The target is a DUF1871 domain-containing protein from Pseudomonadota.

Target sequence: MEENIKLIESLYKRISVILLNEWDPIGVQDFPEAFDEYDSYVAPLYKMLIDKKPLLDIFEYLVWAESEHMGLSTVDRQHTHLVAQKLKDLSG

Starting nanobody binder, numbered sequentially along the chain: QLQLVESGGGLVQAGGSMRLSCAASGDIFNYIMGWHRQAPGKQRELVAKIAIRFTYYDDSVKGRFTISRDNTKNTVYLQMNSLKVEDTAVYYCAAKSARGKYYDYWGQGTQVTVSS

Computed backbone of the complex, before any changes:
């Protein structure tokens, strides 16, 4: 049980780090008081990884988050695809 | 390419207020927009920046200056209150991408002169 909790927390943390350091579509890194901005995306992505969802599902979720949830007028789809791949690779 | 044009500068007495505007030639929604200033003989310094819903202020202006934007007009504002002689500078509007390290687009600047 304690070991499983550590594994879950480790994957959650790795997802969070990728979202802040690699994904960061609105430039949160420039605003220290906003570093928790992407926290709401971590659990859905964790579930996709645990459920072995394909890369396309992860990619489309990120695009939706950028365009519909954050309301961005343009999406760098090439960069977002690279981030989706990095997240997919966590599921190993 | 994004073009930026500042306006609203001029002469003001210490303790007064002034509002600067920065008109952009295109959509600014996805950019981090910033106001920088350069006093004679000094390095250009960040004054304030704004993204989607986040703002940052240099400590020297916090509480006195307010950055805001109107995305329908592609315009960024700097409201400057309680002005000091030390605020005298050329003020520049700038833009960078969300993931960018440097501001890539700069206006020509507008002079703000605060007299005692």
């Amino acid at each position: 049980m304690e070991e499983n909790i550590k594994l879950i927390e480790s994957l959650y943390k790795r997802i969070s780090v990728i979202l802040l350091n690699e994904w960061d579509p609105i430039g949160v890194q420039d605003f220290p008081e906003a570093f928790d901005e992407y926290d709401s995306y971590v659990a859905p992505l964790y579930k996709m990884l645990i459920d072995k969802k394909p890369l396309l599902d992860i990619f489309e979720y990120l695009v939706w988050a950028e365009s519909e949830h954050m309301g961005l007028s343009t999406v760098d789809r090439q960069h977002t695809h690279l981030v989706a791949q990095k997240l997919k690779d966590l599921s190993g | 390419q994004l073009q930026l044009v500042e306006s609203g500068g001029g002469l003001v007495q210490a303790g007064g207020s002034m509002r600067l505007s920065c008109a952009a030639s295109g959509d600014i929604f996805n950019y981090i927009m910033g106001w920088h200033r350069q006093a004679p003989g000094k390095q250009r310094e960040l004054v304030a920046k704004i993204a989607i819903r986040f703002t940052y202020y240099d400590d020297s202006v916090k509480g006195r200056f307010t950055i805001s934007r109107d995305n329908t007009k592609n315009t960024v504002y700097l409201q400057m209150n309680s002005l000091k002689v030390e605020d005298t500078a050329v003020y520049y509007c700038a833009a960078k991408s969300a993931r960018g390290k440097y501001y890539d687009y700069w206006g020509q600047g507008t002079q703000v002169t605060v007299s005692s």

All structures and binding effects described here are computed; none are measured.

## Step 1: positions 51 and 99

We mutate the binder's alanine 51 to tryptophan and arginine 99 to phenylalanine. Ala51, in CDR2, rests against target Phe31. Arg99, in CDR3, lies against target His79 and hydrogen-bonds to it and to the backbone of target Trp23.

The pair is a large predicted loss for binding, so the starting sequence remains the working design. The variant cannot be placed reliably on the target. Crowding at 51 and lost hydrogen bonds at 99 are both plausible causes, which this step cannot separate.

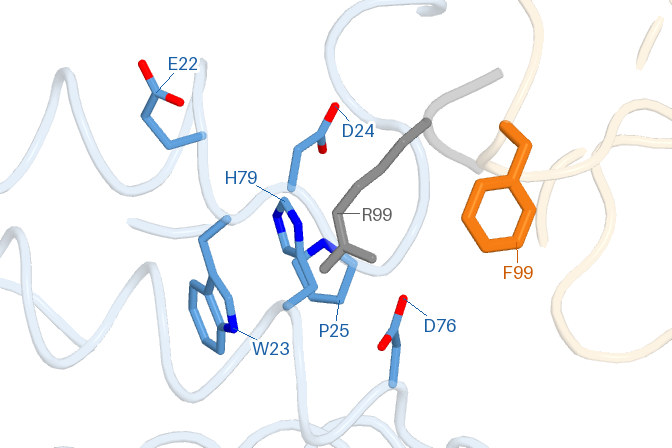
Arginine 99 to phenylalanine, overlaid on the earlier design's pose, with the old side chain gray, the new one orange and target residues including Trp23 and His79 blue. These views use one predicted model apiece and draw its polar contacts as dashes; the text follows the consensus of the predictions, so the two can differ.

## Step 2: position 53

In CDR2 we change arginine 53 to aspartate. The arginine forms a salt bridge with target Glu37.

Predicted binding deteriorates, and we keep the arginine. The new contacts are uncertain, but reversing the charge probably turns attraction to Glu37 into repulsion.

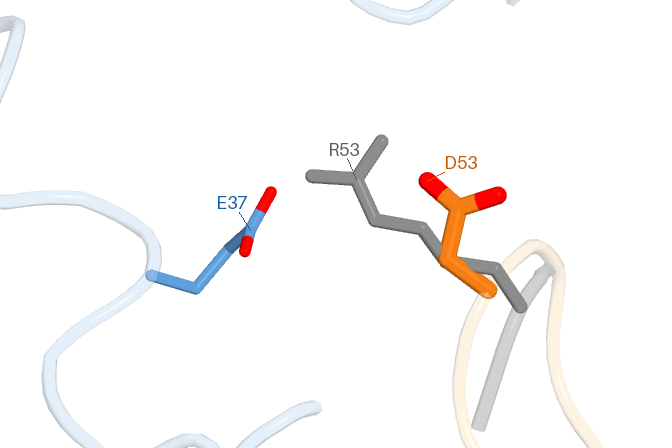
Arginine 53 to aspartate, beside target Glu37.

## Step 3: position 54

Next is phenylalanine 54 to arginine. This CDR2 ring sits against target Phe31, Ala34 and Glu37.

The mutation is predicted to make the nanobody bind worse, and it is dropped. No dependable complex emerges. A charged group is costly to remove from water, so arginine likely suits this largely nonpolar patch poorly, even with a glutamate nearby.

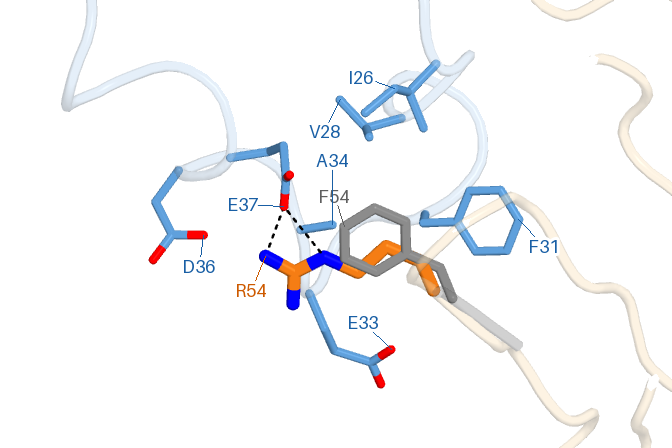
Phenylalanine 54 to arginine, near target Phe31, Ala34 and Glu37.

## Step 4: position 54

Now we change phenylalanine 54 to leucine, again replacing the ring that meets target Phe31, Ala34 and Glu37.

In this variant, modelled binding is stronger than in the working design, and Leu54 is carried forward. It keeps target Phe31 and Ala34 as neighbours and trades Glu37 for Val28. A smaller, branched hydrocarbon seems to fit the nonpolar part of the patch better than a flat ring.

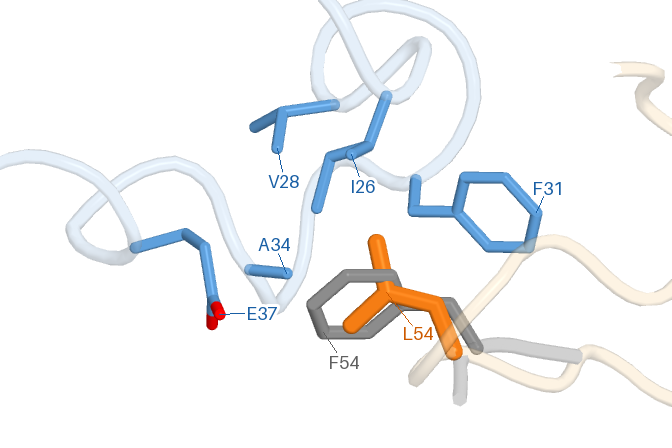
Phenylalanine 54 to leucine, among target Val28, Phe31, Ala34 and Glu37.

## Step 5: position 99

We take arginine 99 to phenylalanine on its own, replacing the side chain that hydrogen-bonds to the target's Trp23 backbone and His79.

This is a large computed loss for binding, with no trustworthy placement, and Arg99 stays. Phenylalanine's side chain cannot donate hydrogen bonds, the likely cause. This mutation could account for step 1 by itself, though that does not show the tryptophan to be harmless.

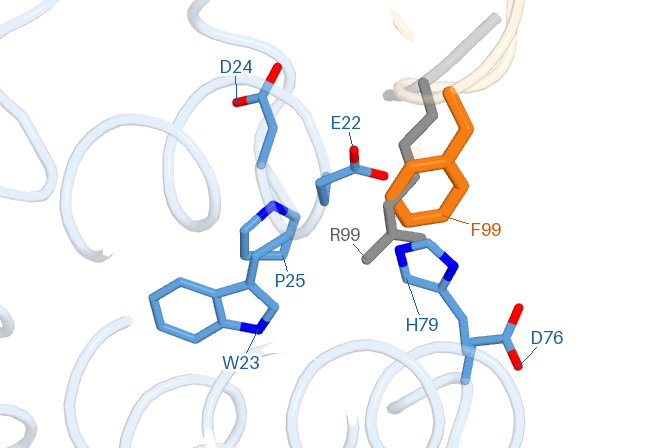
Arginine 99 to phenylalanine, near target Trp23 and His79.

## Step 6: positions 52 and 53

Two CDR2 mutations come together: isoleucine 52 to glutamate and arginine 53 to lysine. Ile52 touches target Ile26 and Leu72. In the working design, Arg53 pairs with target Glu37, hydrogen-bonds to the target's His69 backbone and leans on its Met70.

Binding is expected to deteriorate, so neither is kept. The bound arrangement is unresolved. Glutamate may put a charge among hydrophobic neighbours, while lysine, though positive, may not reproduce arginine's reach.

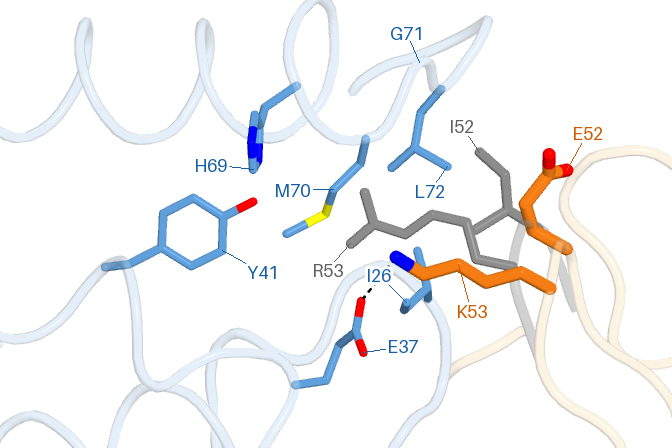
Isoleucine 52 to glutamate and arginine 53 to lysine, with target Ile26, Glu37, His69, Met70 and Leu72.

## Step 7: position 32

In CDR1 we mutate isoleucine 32 to threonine. The isoleucine lies against target Asp30 and Phe31.

The prediction is that the nanobody binds worse, and Ile32 stays. Without a reliable structure, we reason from chemistry: threonine is similarly branched but shorter and polar, so it probably covers Phe31 less well.

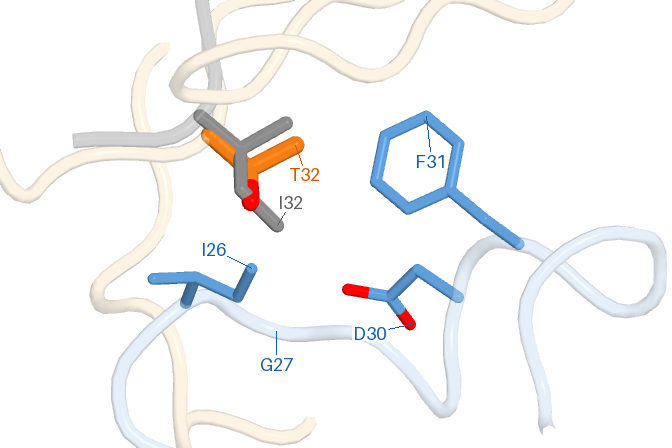
Isoleucine 32 to threonine, beside target Asp30 and Phe31.

## Step 8: position 30

Also in CDR1, we change asparagine 30 to arginine. Asn30 touches target Leu72 and hydrogen-bonds to target Ser73 and Thr74, including their backbones.

The variant's predicted hold on the target is weaker than the working design's, so it is set aside. Arginine retains only the hydrogen bond to the Thr74 backbone. The short amide, which can both donate and accept hydrogen bonds, appears to match this loop better than a long, flexible donor.

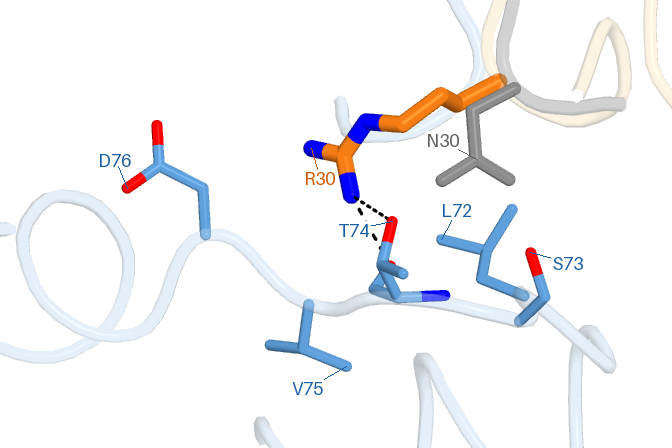
Asparagine 30 to arginine, along target Leu72, Ser73 and Thr74.

## Step 9: positions 30 and 56

We combine asparagine 30 to leucine with tyrosine 56 to valine. Asn30 engages the target loop from Leu72 to Thr74, and Tyr56, in CDR2, rests on target Phe31.

Together they are a large predicted loss for binding, and both are discarded. The variant has no well-defined position on the target. Leucine cannot supply the amide's hydrogen bonds, and valine may be too short to reach Phe31, but their shares of the loss are unknown.

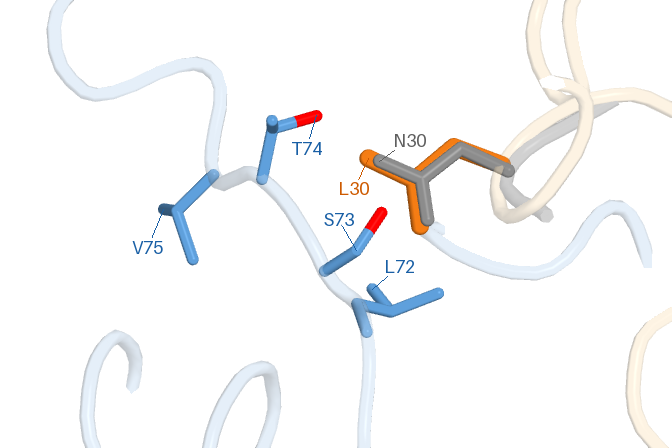
Asparagine 30 to leucine, overlaid on the earlier design's pose, with target Leu72, Ser73 and Thr74.

## Step 10: positions 53 and 56

Here we change arginine 53 to tyrosine and tyrosine 56 to leucine. Arg53 contacts target Glu37, His69 and Met70, while Tyr56 meets target Phe31.

Computed binding improves, and both mutations join the working design. Tyr53 gives up the salt bridge but hydrogen-bonds to target Glu37, lying against both it and target Ile26. Leu56 still touches Phe31, so that contact needs no aromatic ring. Tyrosine may help by offering a nonpolar face with a polar tip, although neither mutation can be credited alone.

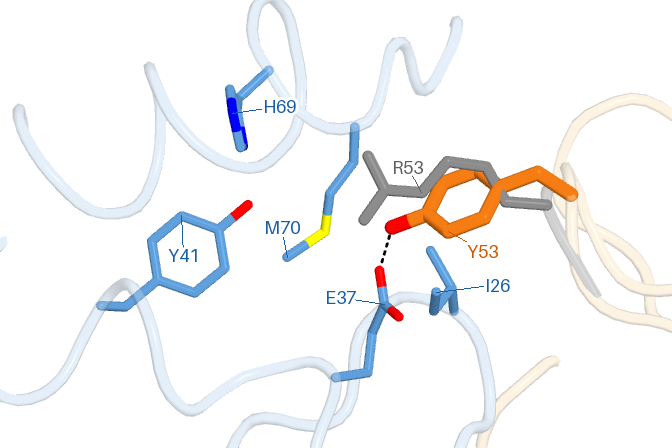
Arginine 53 to tyrosine, among target Ile26, Glu37, His69 and Met70.

## Step 11: positions 49 and 54

The mutations are lysine 49 to phenylalanine and leucine 54 to tyrosine. Lys49, in CDR2, lies against target Asp30 and Phe31, forming a salt bridge with the aspartate and a hydrogen bond to its backbone. Leu54 touches target Val28, Phe31 and Ala34.

The pair is predicted to make the nanobody bind far worse and is not kept. No credible complex results. Phenylalanine cannot replace lysine's polar interactions, and tyrosine returns a ring to a site where leucine did better, so either may contribute.

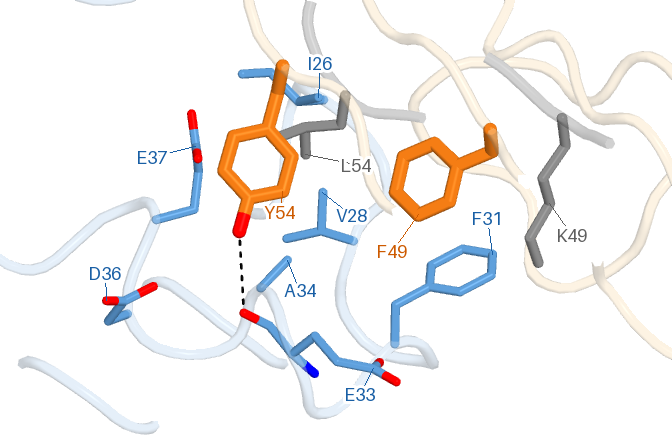
Lysine 49 to phenylalanine and leucine 54 to tyrosine, with target Val28, Phe31 and Ala34.

## Step 12: position 99

We mutate arginine 99 to isoleucine, exchanging the partner of target Trp23 and His79 for a branched hydrocarbon.

In this variant, expected binding is far weaker than in the working design, which stands. Its contacts cannot be assigned. Like phenylalanine, isoleucine lacks a side-chain donor, suggesting that the trouble goes beyond the shape of a ring.

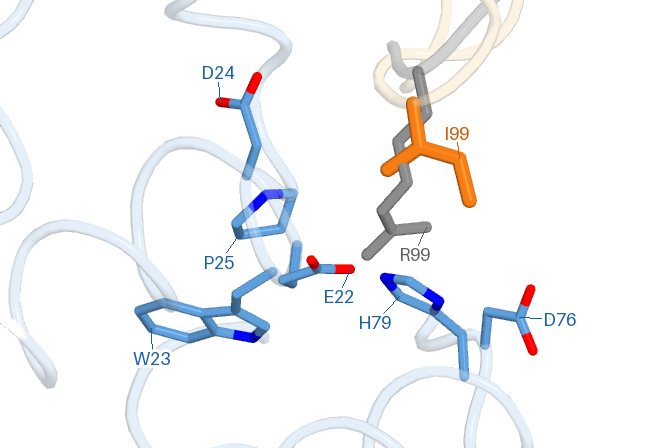
Arginine 99 to isoleucine, near target Trp23 and His79.

## Step 13: position 99

Now we change arginine 99 to tyrosine, putting a ring with a hydroxyl where arginine hydrogen-bonds to the target's Trp23 backbone and His79.

The mutation is a large modelled loss for binding, with no settled placement, and Arg99 remains. A hydroxyl is apparently not enough. Arginine's length and broad donor group probably matter, and its charge may suit the nearby target Glu22, Asp24 and Asp76.

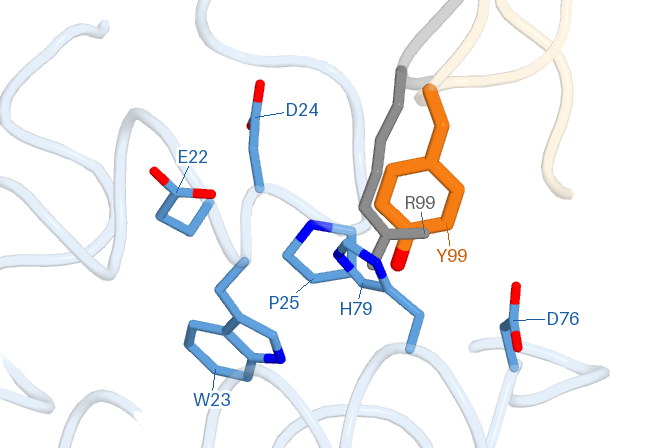
Arginine 99 to tyrosine, with target Glu22, Trp23, Asp24, Asp76 and His79.

## Step 14: position 32

Next is isoleucine 32 to tyrosine. In the working design, Ile32 fits against target Gly27, Asp30 and Phe31.

Predicted binding deteriorates sharply, and we keep isoleucine. The variant's geometry is uncertain, but tyrosine may be too bulky. Taken with threonine in step 7, this suggests a site for a medium-sized nonpolar side chain.

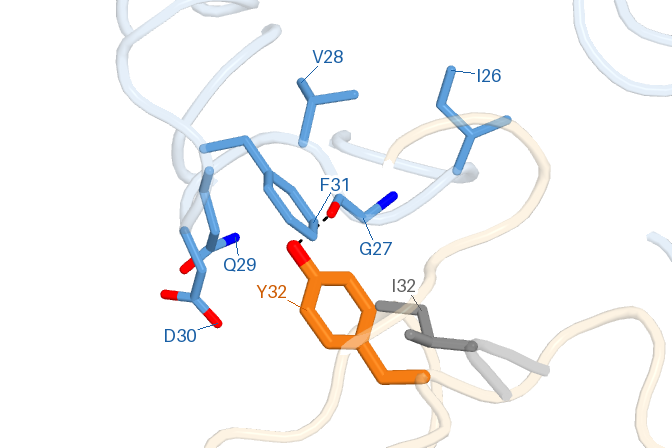
Isoleucine 32 to tyrosine, beside target Gly27, Asp30 and Phe31.

## Step 15: position 51

We change alanine 51 to valine. The alanine sits against target Phe31.

This small addition makes the nanobody bind far worse in the prediction, so Ala51 stays. No convincing bound structure is found. There is probably little room beyond a methyl group, which would also count against the tryptophan of step 1.

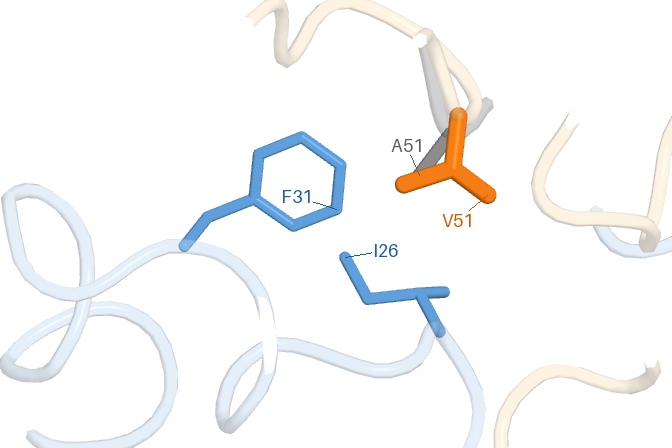
Alanine 51 to valine, beside target Ile26 and Phe31.

## Step 16: positions 50 and 53

We pair isoleucine 50 to arginine with tyrosine 53 to phenylalanine. Ile50, in CDR2, only grazes target Phe31. Tyr53 touches target Ile26 and hydrogen-bonds to target Glu37.

The variant's computed binding is far weaker than the working design's, and it is dropped. It cannot be positioned with confidence. Phenylalanine lacks the hydroxyl for Glu37, and arginine might disturb the nanobody's own structure, but the contacts alone do not explain so large an effect.

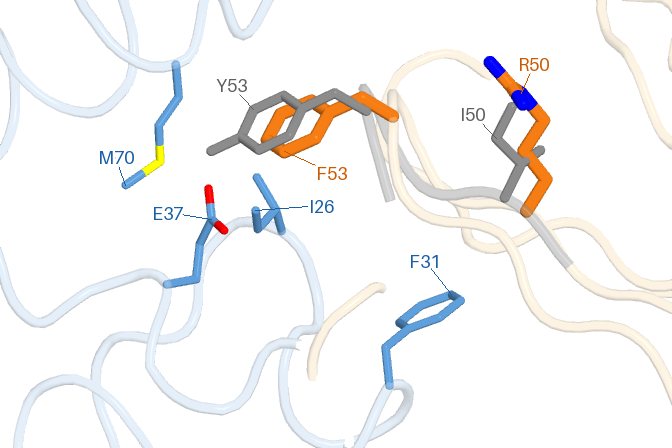
Isoleucine 50 to arginine and tyrosine 53 to phenylalanine, with target Ile26, Phe31 and Glu37.

## Step 17: positions 52 and 53

We mutate isoleucine 52 to glutamine and tyrosine 53 to histidine. Ile52 now touches target Ile26, Gly71 and Leu72, while Tyr53 meets target Ile26 and Glu37.

The pair is predicted to be roughly binding-neutral, and the working design is unchanged. Gln52 retains only the Ile26 contact, His53 only the hydrogen bond to Glu37, and binder Phe29 loses touch with target Ser73. The reduced packing does not explain the even result. Both positions seem to tolerate uncharged polar residues, at least together.

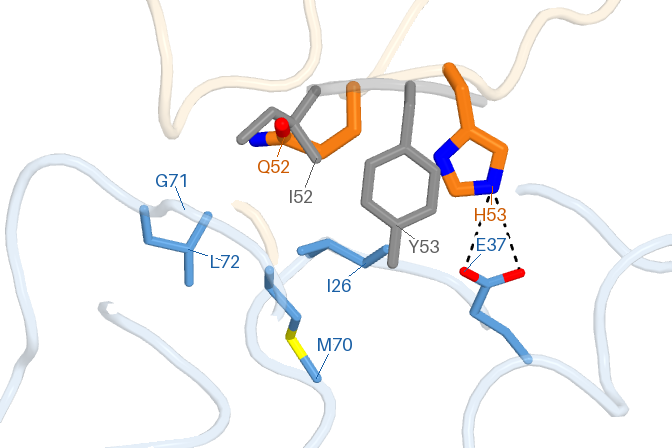
Isoleucine 52 to glutamine and tyrosine 53 to histidine, with target Ile26, Glu37, Gly71 and Leu72.

## Step 18: position 96

In CDR3 we change lysine 96 to arginine. The lysine forms a salt bridge with target Asp30.

Modelled binding deteriorates greatly, and Lys96 stays. Arginine preserves that bridge, but binder Lys49 loses its own bridge to Asp30, binder Ile32 loses contact with Asp30, and binder Asn30 no longer touches target Leu72. The larger group probably displaces its neighbours: conserving charge does not guarantee conserving fit.

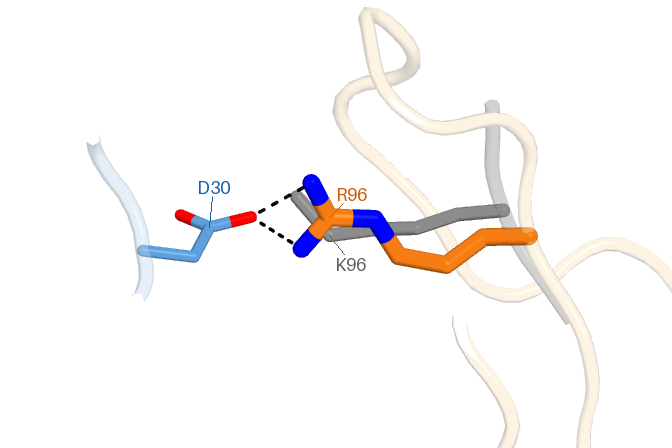
Lysine 96 to arginine, beside target Asp30.

## Step 19: position 29

In CDR1 we mutate phenylalanine 29 to isoleucine. The ring lies along target Gly71, Leu72 and Ser73.

The mutation is predicted to make the nanobody bind far better, and it enters the working design. Ile29 touches Leu72 and Ser73 but no longer Gly71. A compact side chain may sit more comfortably against this loop, though the contacts do not explain the size of the gain.

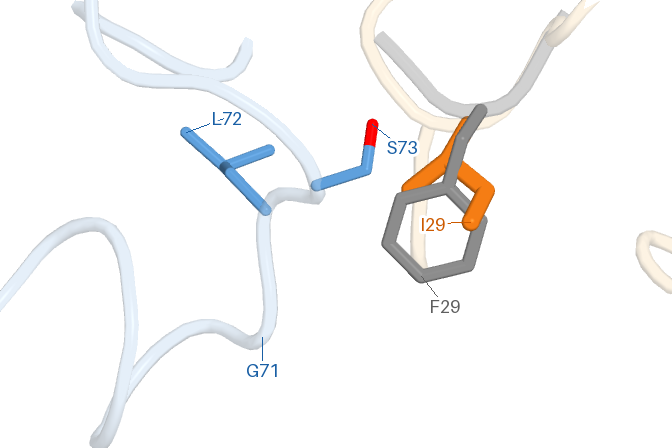
Phenylalanine 29 to isoleucine, along target Gly71, Leu72 and Ser73.

## What the target wants

The best design carries phenylalanine 29 to isoleucine, arginine 53 to tyrosine, phenylalanine 54 to leucine and tyrosine 56 to leucine. It is predicted to bind far better than the start, with a confidently modelled interface.

Final sequence: QLQLVESGGGLVQAGGSMRLSCAASGDIINYIMGWHRQAPGKQRELVAKIAIYLTLYDDSVKGRFTISRDNTKNTVYLQMNSLKVEDTAVYYCAAKSARGKYYDYWGQGTQVTVSS

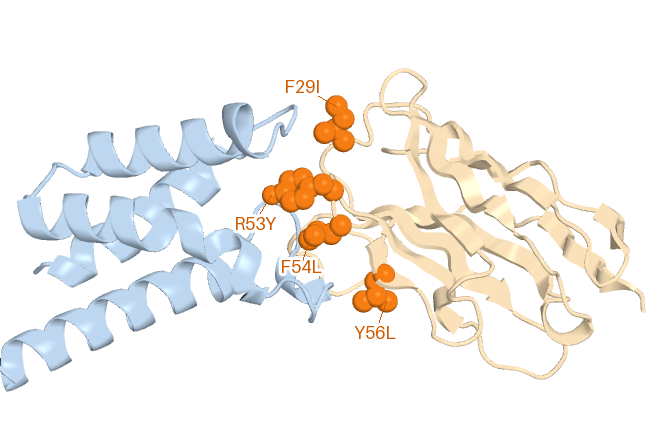
The whole final complex, with the target pale blue, the binder pale orange and the side chains that differ from the start as orange spheres.

The predictions favor modestly sized nonpolar side chains around target Ile26 and Phe31, supplied by binder Ile32, Ala51, Ile52, Leu54, Leu56 and Ala98. At binder positions 29 and 54, a branched hydrocarbon does better than phenylalanine. At 53, the favored designs share a side chain able to make a polar contact with target Glu37, and it need not be charged.

They also favor keeping the polar anchors. Binder Asp27 and Asn30 hydrogen-bond to the target loop containing Ser73 and Thr74, binder Lys49 and Lys96 pair with target Asp30, and binder Arg99 reaches target Trp23 and His79.

On the binder, the predictions argue against extra bulk at 32 or 51, threonine at 32, a negative charge at 53, arginine at 30, 54 or 96, and hydrophobic or aromatic replacements for Arg99.